Mutational analysis of a nanobody designed against a HicB-like antitoxin protein

The target was the HicB-like antitoxin of toxin-antitoxin system domain-containing protein from Pseudoramibacter alactolyticus.

Target sequence: MSRQYSYPAVFDIHPTFFTITFPDLPIEPIRFAAEEIAESFDHAATVLGNYISESLIFGTPLPEPTPLTDLPLTSAQKGVMITISEVL

Starting nanobody, numbered sequentially along the chain: QVQLQESGGGLVQAGGSLRLSCAVSGSNLVIIKADWYRQAPGKQRELVASLSFNGNANYADSVKGRFTITRDNAKNTVYLQMNSLKPEDTAVYYCHADIFNLLGENGVEDYWGQGTQVTVSS

Predicted starting complex, target first:
């Protein structure tokens, strides 16, 4: 049986690159070139999945995800929910 | 400007196959979720298939095992493979997608195509 986990990711946009952060999770920022938007989503989903998998294995509590509407985004930031499935 | 354009509809005999395509135009975008809906004359529009970003597909009971939703991220195109078609599959088929646009105002927005007619003769 699998469960779905969703967390907001924040894309922080700069002229030639962007970064992705997860405001609710202690995941290091991930950097991409501006043209790598599709690759960045796949990578962010993998990183989130790895973090959640490790948390489940070691019993680390997972925080409630912050709704996108509650994120204090600047004009250079975009938010999106990233959803992954994990086998329990 | 993001636009969705369906193609691949037409007339087919029962038992036949069609593949619908939904081309998403625009740059700097990612399809977060894609759906196919259909609307037969005199009926409400119904969800036929959905495909989440992580690859999970869901289908209406009436099409399970016969229809397959897929996508090609390199072409920004979503497909609906329709096999073993029945007259009751006759409808206008609509593409729907949630799209993240890095340069857009709101990040994720949803879009609809104009629809493509599928007619299955007995």
């Amino acid at each position: 049986m699998s469960r779905q986990y969703s967390y907001p990711a924040v894309f922080d946009i700069h002229p030639t690159f962007f970064t992705i952060t997860f405001p609710d999770l202690p995941i290091e920022p991930i950097r991409f070139a501006a043209e790598e938007i599709a690759e960045s989503f796949d990578h962010a989903a993998t990183v989130l999945g790895n973090y959640i998998s490790e948390s489940l294995i070691f019993g680390t509590p997972l925080p409630e995800p912050t709704p996108l509407t509650d994120l204090p985004l600047t004009s250079a930031q975009k938010g999106v929910m990233i959803t992954i499935s994990e086998v329990l | 400007q993001v636009q969705l354009q369906e193609s691949g509809g037409g007339l087919v005999q029962a038992g036949g196959s069609l593949r619908l395509s939904c081309a998403v135009s625009g740059s700097n975008l990612v399809i977060i979720k894609a759906d196919w809906y259909r609307q037969a004359p005199g009926k409400q529009r119904e969800l036929v298939a959905s495909l989440s970003f992580n690859g999970n597909a869901n289908y209406a009971d009436s099409v399970k095992g016969r229809f397959t939703i897929t996508r090609d991220n390199a072409k920004n195109t979503v497909y609906l493979q329709m096999n073993s078609l029945k007259p009751e599959d006759t409808a206008v088929y609509y593409c729907h997608a949630d799209i993240f646009n890095l340069l857009g105002e709101n990040g994720v927005e949803d879009y609809w195509g104009q629809g493509t007619q599928v007619t299955v003769s007995s």

All structures and binding effects described here were predicted by computation, and none was measured.

The binder mutation L102W, in CDR3, was predicted to weaken binding. In the starting design, L102 lay against a hydrophobic patch formed by the target's strand residues F11, I13 and F18 and its helix residue I37. The tryptophan mutant could not be placed on the target with confidence, which suggested that the indole was too bulky for this patch. The starting design remained the incumbent, the best design so far and the parent of the next mutant.

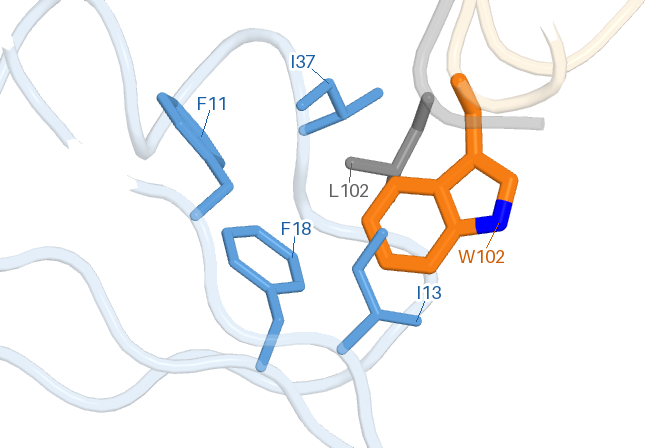
L102W laid onto the earlier design's pose, with the old side chain in gray, the new one in orange and target residues F11, I13, F18 and I37 in blue. Only one of the repeated predictions is pictured each time, with dashes for its possible hydrogen bonds; the text follows the consensus of the predictions, so the two can differ.

Relative to the incumbent, N101S and N106D in CDR3 made the predicted interaction much stronger. Neither asparagine had made a steady contact, whereas S101 and D106 each grazed target K78. In CDR1, binder N28 gained hydrogen bonds to the backbone of target A34 and I37 and packed against E35. An aspartate near a lysine may be electrostatically favorable, and the binder may have seated better, but such light contacts at the mutated sites did not fully explain the gain. Neither mutation could be credited alone, and both were carried forward.

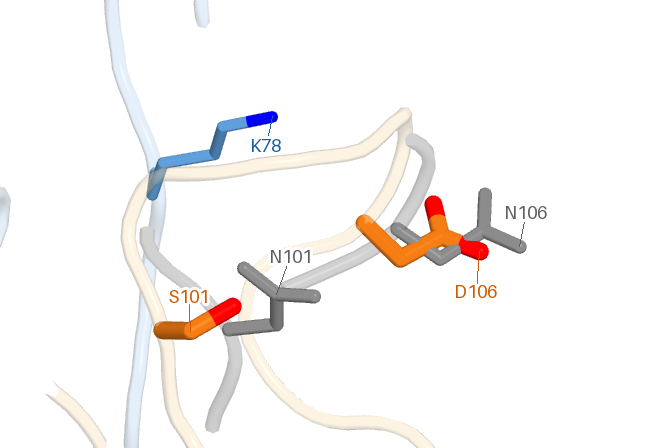
N106D and N101S with target K78.

For binding to the target, N56L in CDR2 with E105Q in CDR3 was predicted to be about neutral. Binder N56 had brushed target Q4 and S85, and L56 brushed only Q4. Residue 105 formed a hydrogen bond to target K78 through its own backbone, which glutamine preserved. Neither original side chain appeared essential, and the incumbent was retained.

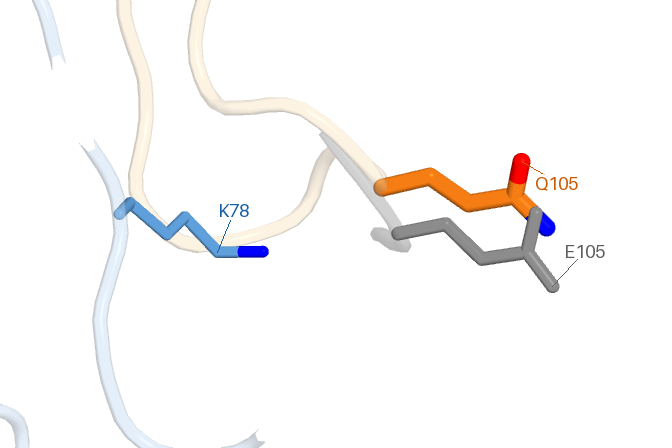
E105Q with target K78.

Introduced into the binder, I32V in CDR1 and F100W in CDR3 gave a predicted affinity that was severely compromised. I32 had rested on target F41, while F100 had bridged the target's helix (I37, F41) and strands (F11, K78, V80). No reliable bound arrangement emerged for the mutant. A larger ring may have crowded this central site while the shorter valine loosened the packing beside it, although the two effects were not separated. Both mutations were discarded.

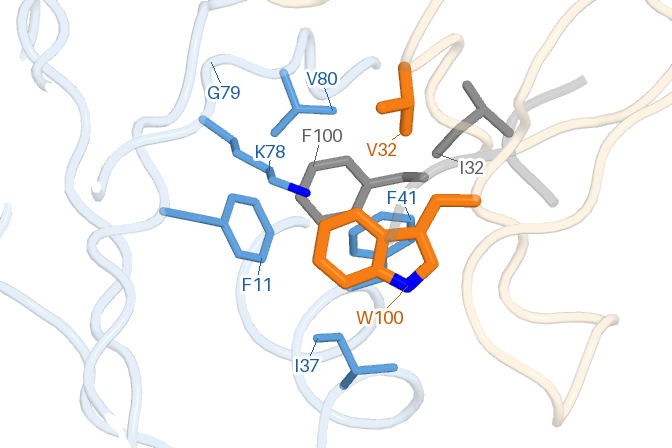
F100W and I32V with target F11, I37, F41, K78, G79 and V80.

With N28G and V30T in CDR1 and N54P in CDR2, modelled engagement of the target waned. Glycine lost the hydrogen bonds from N28 to the backbone of target A34 and I37, along with the packing against E35, and kept only a glancing contact with I37. T30 met target I37, A38 and F41 as valine had, but brought a hydroxyl to a nonpolar surface. P54 exchanged a hydrogen bond to target S85 for packing against A45 and I84. Target D42 gained a salt bridge with binder R71 and a hydrogen bond with binder N73, apparently without offsetting the other changes. The incumbent stood.

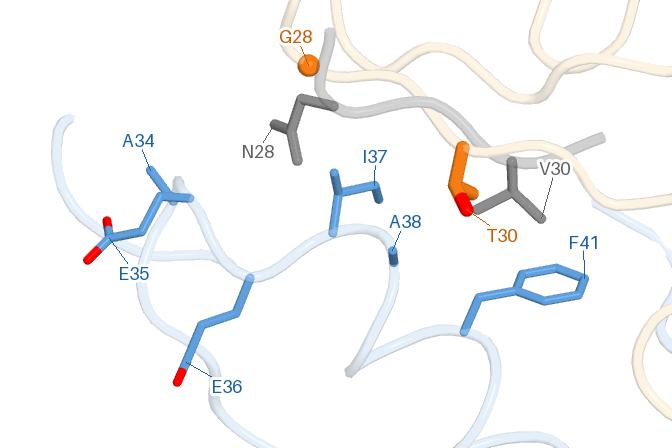
V30T and N28G with target A34, E35, E36, I37, A38 and F41.

The L102F mutant was predicted to engage the target more strongly than the incumbent did. Phenylalanine contacted the same target residues as leucine: F11, I13, F18 and I37. The gain therefore probably came from a better fit, with a flat ring covering more of a patch that was itself partly aromatic, yet without the bulk of tryptophan. As the only change, L102F could be credited directly, and it joined the incumbent.

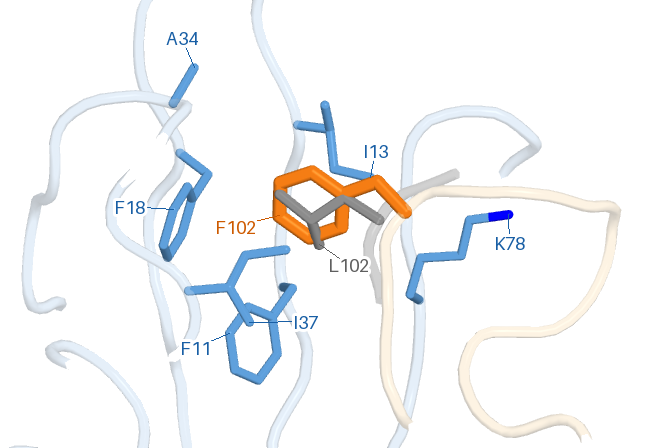
L102F with target F11, I13, F18, A34, I37 and K78.

Together, N28D and L29Y in CDR1 and N54Y in CDR2 greatly weakened predicted binding. The binder shifted on the target, and none of the new residues held a steady contact. Lost were the hydrogen bonds and packing of N28 around target A34, E35 and I37, the light touch of L29 on target A38, and the hydrogen bond from N54 to target S85. Aspartate lacks the amide donor of asparagine and may have been repelled by target E35 and E36, while the tyrosines may have been hard to accommodate. The mutant was set aside.

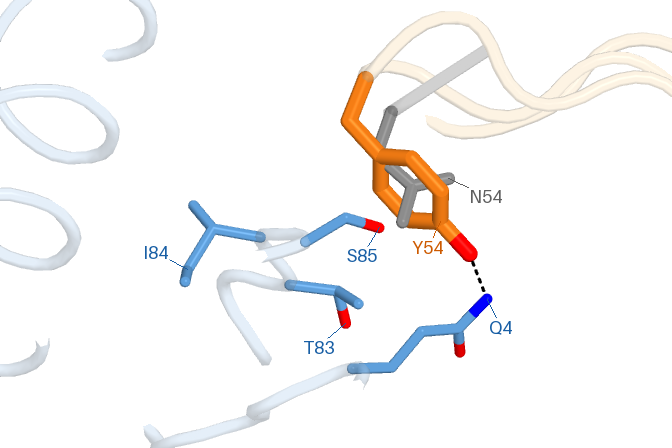
N54Y with target Q4, T83, I84 and S85.

Compared with the incumbent, F100M and G104R in CDR3 made the computed interaction much weaker. F100 had sat among target F11, I37, F41, K78 and V80, and the backbone of G104 had hydrogen-bonded to target K78. The mutant had no dependable placement. Flexible methionine may have been a poor substitute for a rigid ring, and arginine could have restricted the loop's backbone or brought positive charge too near the lysine. Neither mutation was kept.

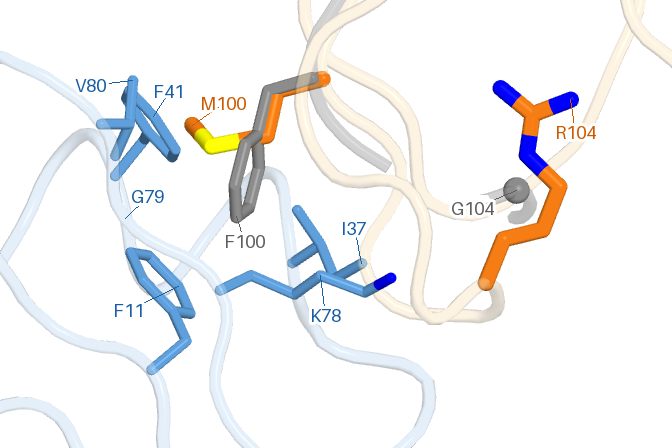
F100M and G104R laid onto the earlier design's pose, with target F11, I37, F41, K78, G79 and V80.

For predicted binding, the combination of L29M, N54H and F102A was strongly detrimental. M29 only skimmed target I37 and A38. H54 gave up the hydrogen bond to target S85, but packed against T83 and bonded to its backbone. A102 retained target I37 while losing F11, I13 and F18, and binder V30 also lost its packing against target I37 and A38. Vacating the hydrophobic patch was the likeliest cause, though it was not tested alone. The incumbent was unchanged.

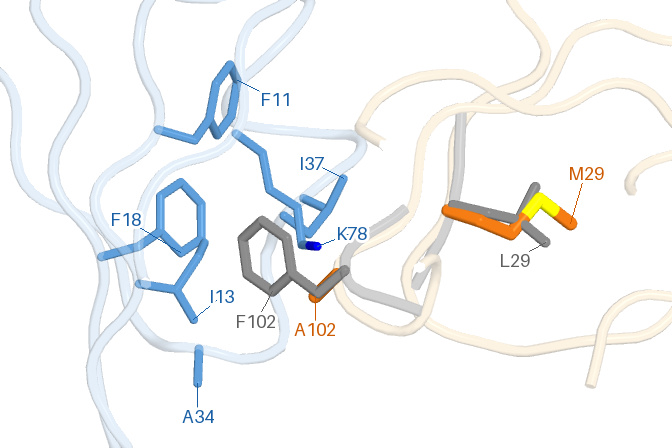
F102A and L29M with target F11, I13, F18, A34, I37 and K78.

When placed in the binder, F53M in CDR2 with F102N and E105Q in CDR3 gave a sharply reduced predicted affinity. M53 still lay against target F41. N102 abandoned the hydrophobic patch and, like binder S101, formed a backbone hydrogen bond to target K78, while residue 105 went from such a bond to a faint contact. E105Q had been tolerated in an earlier pair, so the polar residue at 102 was the more plausible cause, with a contribution from F53M not excluded. The mutations were dropped.

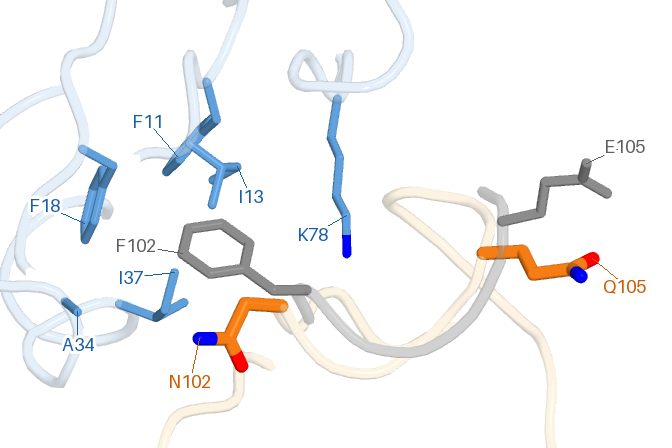
F102N and E105Q with target F11, I13, F18, A34, I37 and K78.

Predicted engagement of the target by the D106Q mutant persisted essentially unchanged. Glutamine, like aspartate, made only marginal contact with target K78. The negative charge at this CDR3 position thus seemed dispensable, which argued against simple charge attraction as the source of the earlier gain from N101S and N106D. The incumbent kept D106.

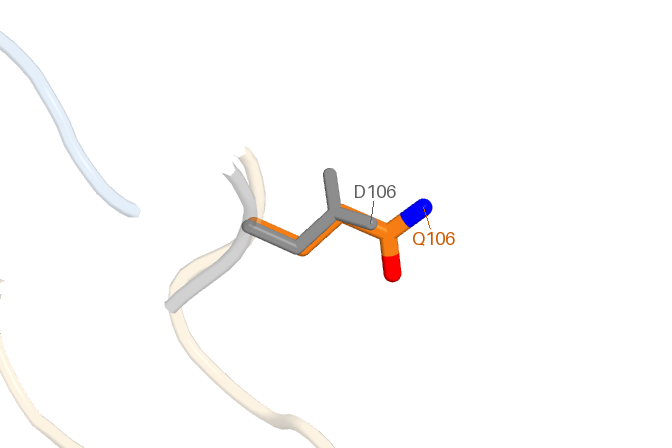
D106Q, with no target residue close enough to be drawn.

The mutant carrying V30G, F100I and F102V was predicted to engage the target far less strongly than the incumbent did. G30 kept only slight contact with target I37 and F41. I100 met target F11, I13 and I37 but no longer F41, K78 or V80, and V102 traded target F11 and I13 for F17 and A34. In the shifted pose, binder F53 reached target F11 and V80, while binder N28 packed against target A34 but lost its hydrogen bonds and its packing on I37. Shrinking these hydrophobic side chains together probably let the binder slide into a poorer fit, and the mutant was not adopted.

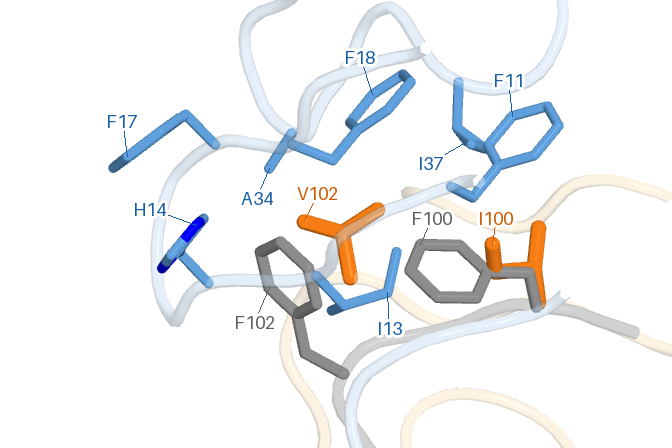
F102V and F100I, with the old binder laid onto the new pose and target F11, I13, H14, F17, F18, A34 and I37 drawn.

F102W alone greatly weakened predicted binding. Phenylalanine had fitted against target F11, I13, F18 and I37, whereas tryptophan once again left the binder without a credible position on the target. Taken with the other single mutations here, this placed phenylalanine above leucine and leucine above tryptophan, as expected of a hydrophobic site with limited room. F102 was retained.

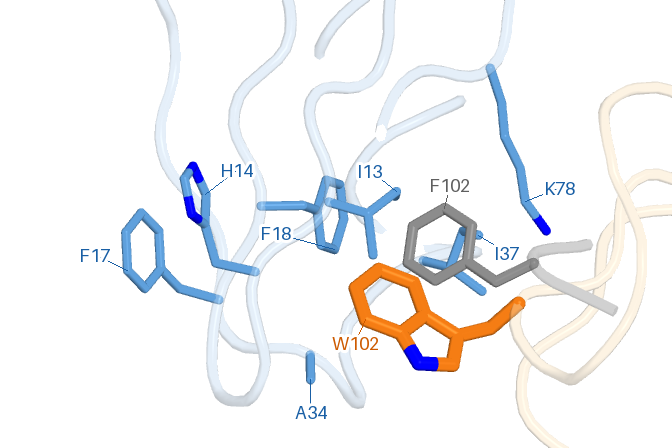
F102W with target I13, H14, F17, F18, A34, I37 and K78.

Relative to the incumbent, N54T, F102V and D106Y made the modelled interaction far weaker. The original residues had provided a hydrogen bond to target S85, cover for the hydrophobic patch and a light contact with target K78, respectively. The mutant complex was too uncertain for new contacts to be assigned. Short, branched valine may have failed to span the patch, but the other mutations could also have contributed. None was carried forward.

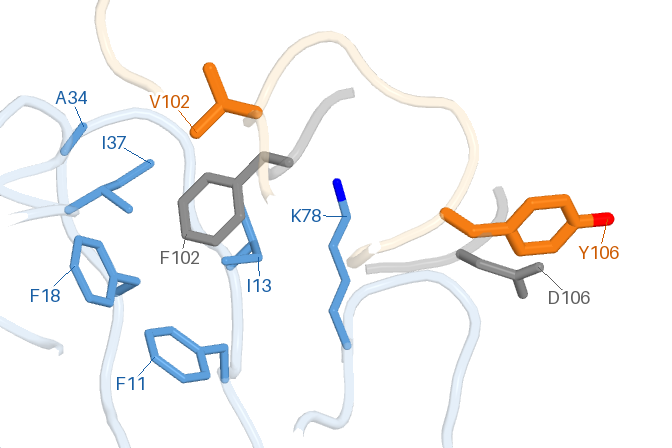
F102V and D106Y with target F11, I13, F18, A34, I37 and K78.

For binding to the target, L29F and I32M in CDR1 with N54L in CDR2 were predicted to be beneficial. F29 remained peripheral, brushing target I37 as well as A38. M32 kept the contact with target F41 and extended to V80, in keeping with its longer, flexible side chain. L54 surrendered the hydrogen bond to target S85 and instead lay against the strand residues Q4, T83 and I84. Broader nonpolar packing plausibly outweighed the lost bond, although no single mutation could be credited. This mutant became the incumbent.

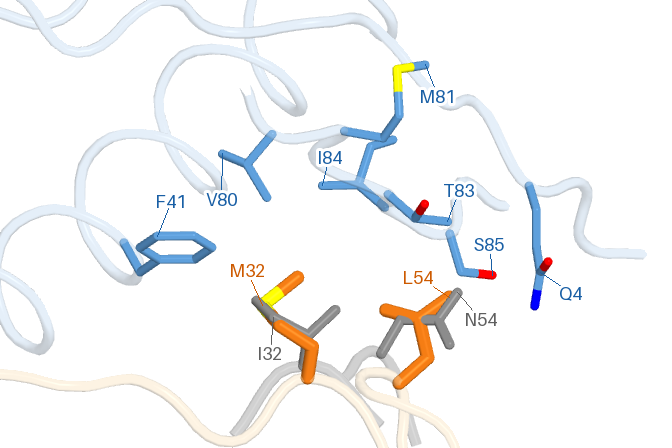
N54L and I32M with target Q4, F41, V80, M81, T83, I84 and S85.

Introduced into this binder, F100I and F102L gave an expected affinity that was heavily compromised. The two rings had together covered target F11, I13, F18, I37, F41, K78 and V80, and their aliphatic replacements yielded no trustworthy complex. Leucine at 102 had supported a defined pose in earlier designs, which pointed to F100I, alone or in combination, as the more disruptive change. Both phenylalanines stayed.

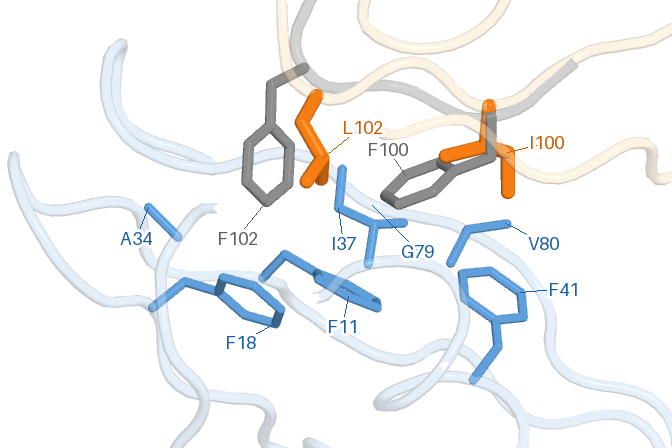
F102L and F100I laid onto the earlier design's pose, with target F11, F18, A34, I37, F41, G79 and V80.

With the reversions M32I, L54N and F102L, computed engagement of the target waned. I32 kept target F41 but lost V80. N54 recovered its hydrogen bond to target S85 at the expense of packing against Q4, T83 and I84. L102 touched the same residues as phenylalanine had, and binder F53 gained contact with target D42. The result agreed with the earlier preference for F102, and so did not establish separate contributions from positions 32 and 54. The reversions were rejected.

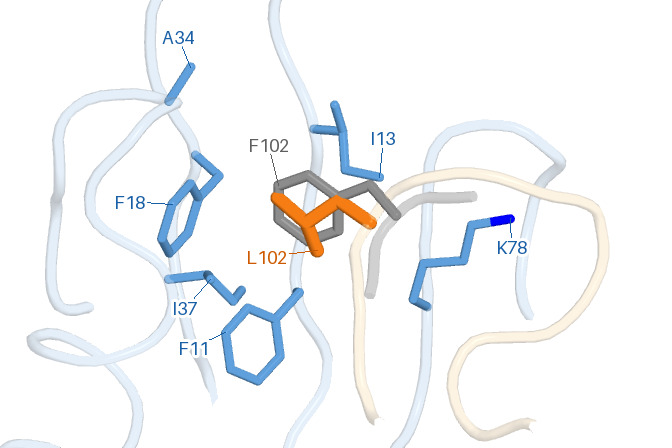
F102L with target F11, I13, F18, A34, I37 and K78.

The best design overall carried L29F, I32M, N54L, N101S, L102F and N106D. It was predicted to bind far better than the starting nanobody, and its interface was modelled with confidence.

Final sequence: QVQLQESGGGLVQAGGSLRLSCAVSGSNFVIMKADWYRQAPGKQRELVASLSFLGNANYADSVKGRFTITRDNAKNTVYLQMNSLKPEDTAVYYCHADIFSFLGEDGVEDYWGQGTQVTVSS

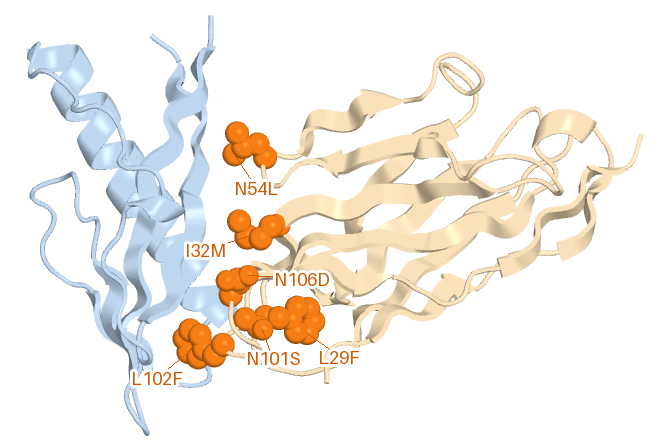
The final complex, with the target in pale blue, the binder in pale orange and the side chains that differ from the start as orange spheres.

The predictions favored a hydrophobic interface centered on two CDR3 phenylalanines, with F100 bridging the target's helix and strands and F102 covering target F11, I13, F18 and I37. The evidence was most direct at 102, since position 100 was only changed alongside others. Around this core, the favored binder placed V30 and F53 on the target helix, a long nonpolar M32 against target F41 and V80, L54 against target Q4, T83 and I84, and V108 on target V80. Polar contacts came from binder N28, bonded to the backbone of target A34 and I37, and from the backbone of binder G104 and E105, bonded to target K78. S101 and D106 were favored as a pair, although an acidic side chain seemed unnecessary at either 105 or 106.

The predictions disfavored tryptophan at 102, as well as every combination that put a small or polar residue there, replaced F100, or removed N28 or V30. New polar contacts elsewhere did not rescue the mutants that gained them. What the models favored was keeping both phenylalanines and the hydrogen bonds of N28, then extending nonpolar packing around them.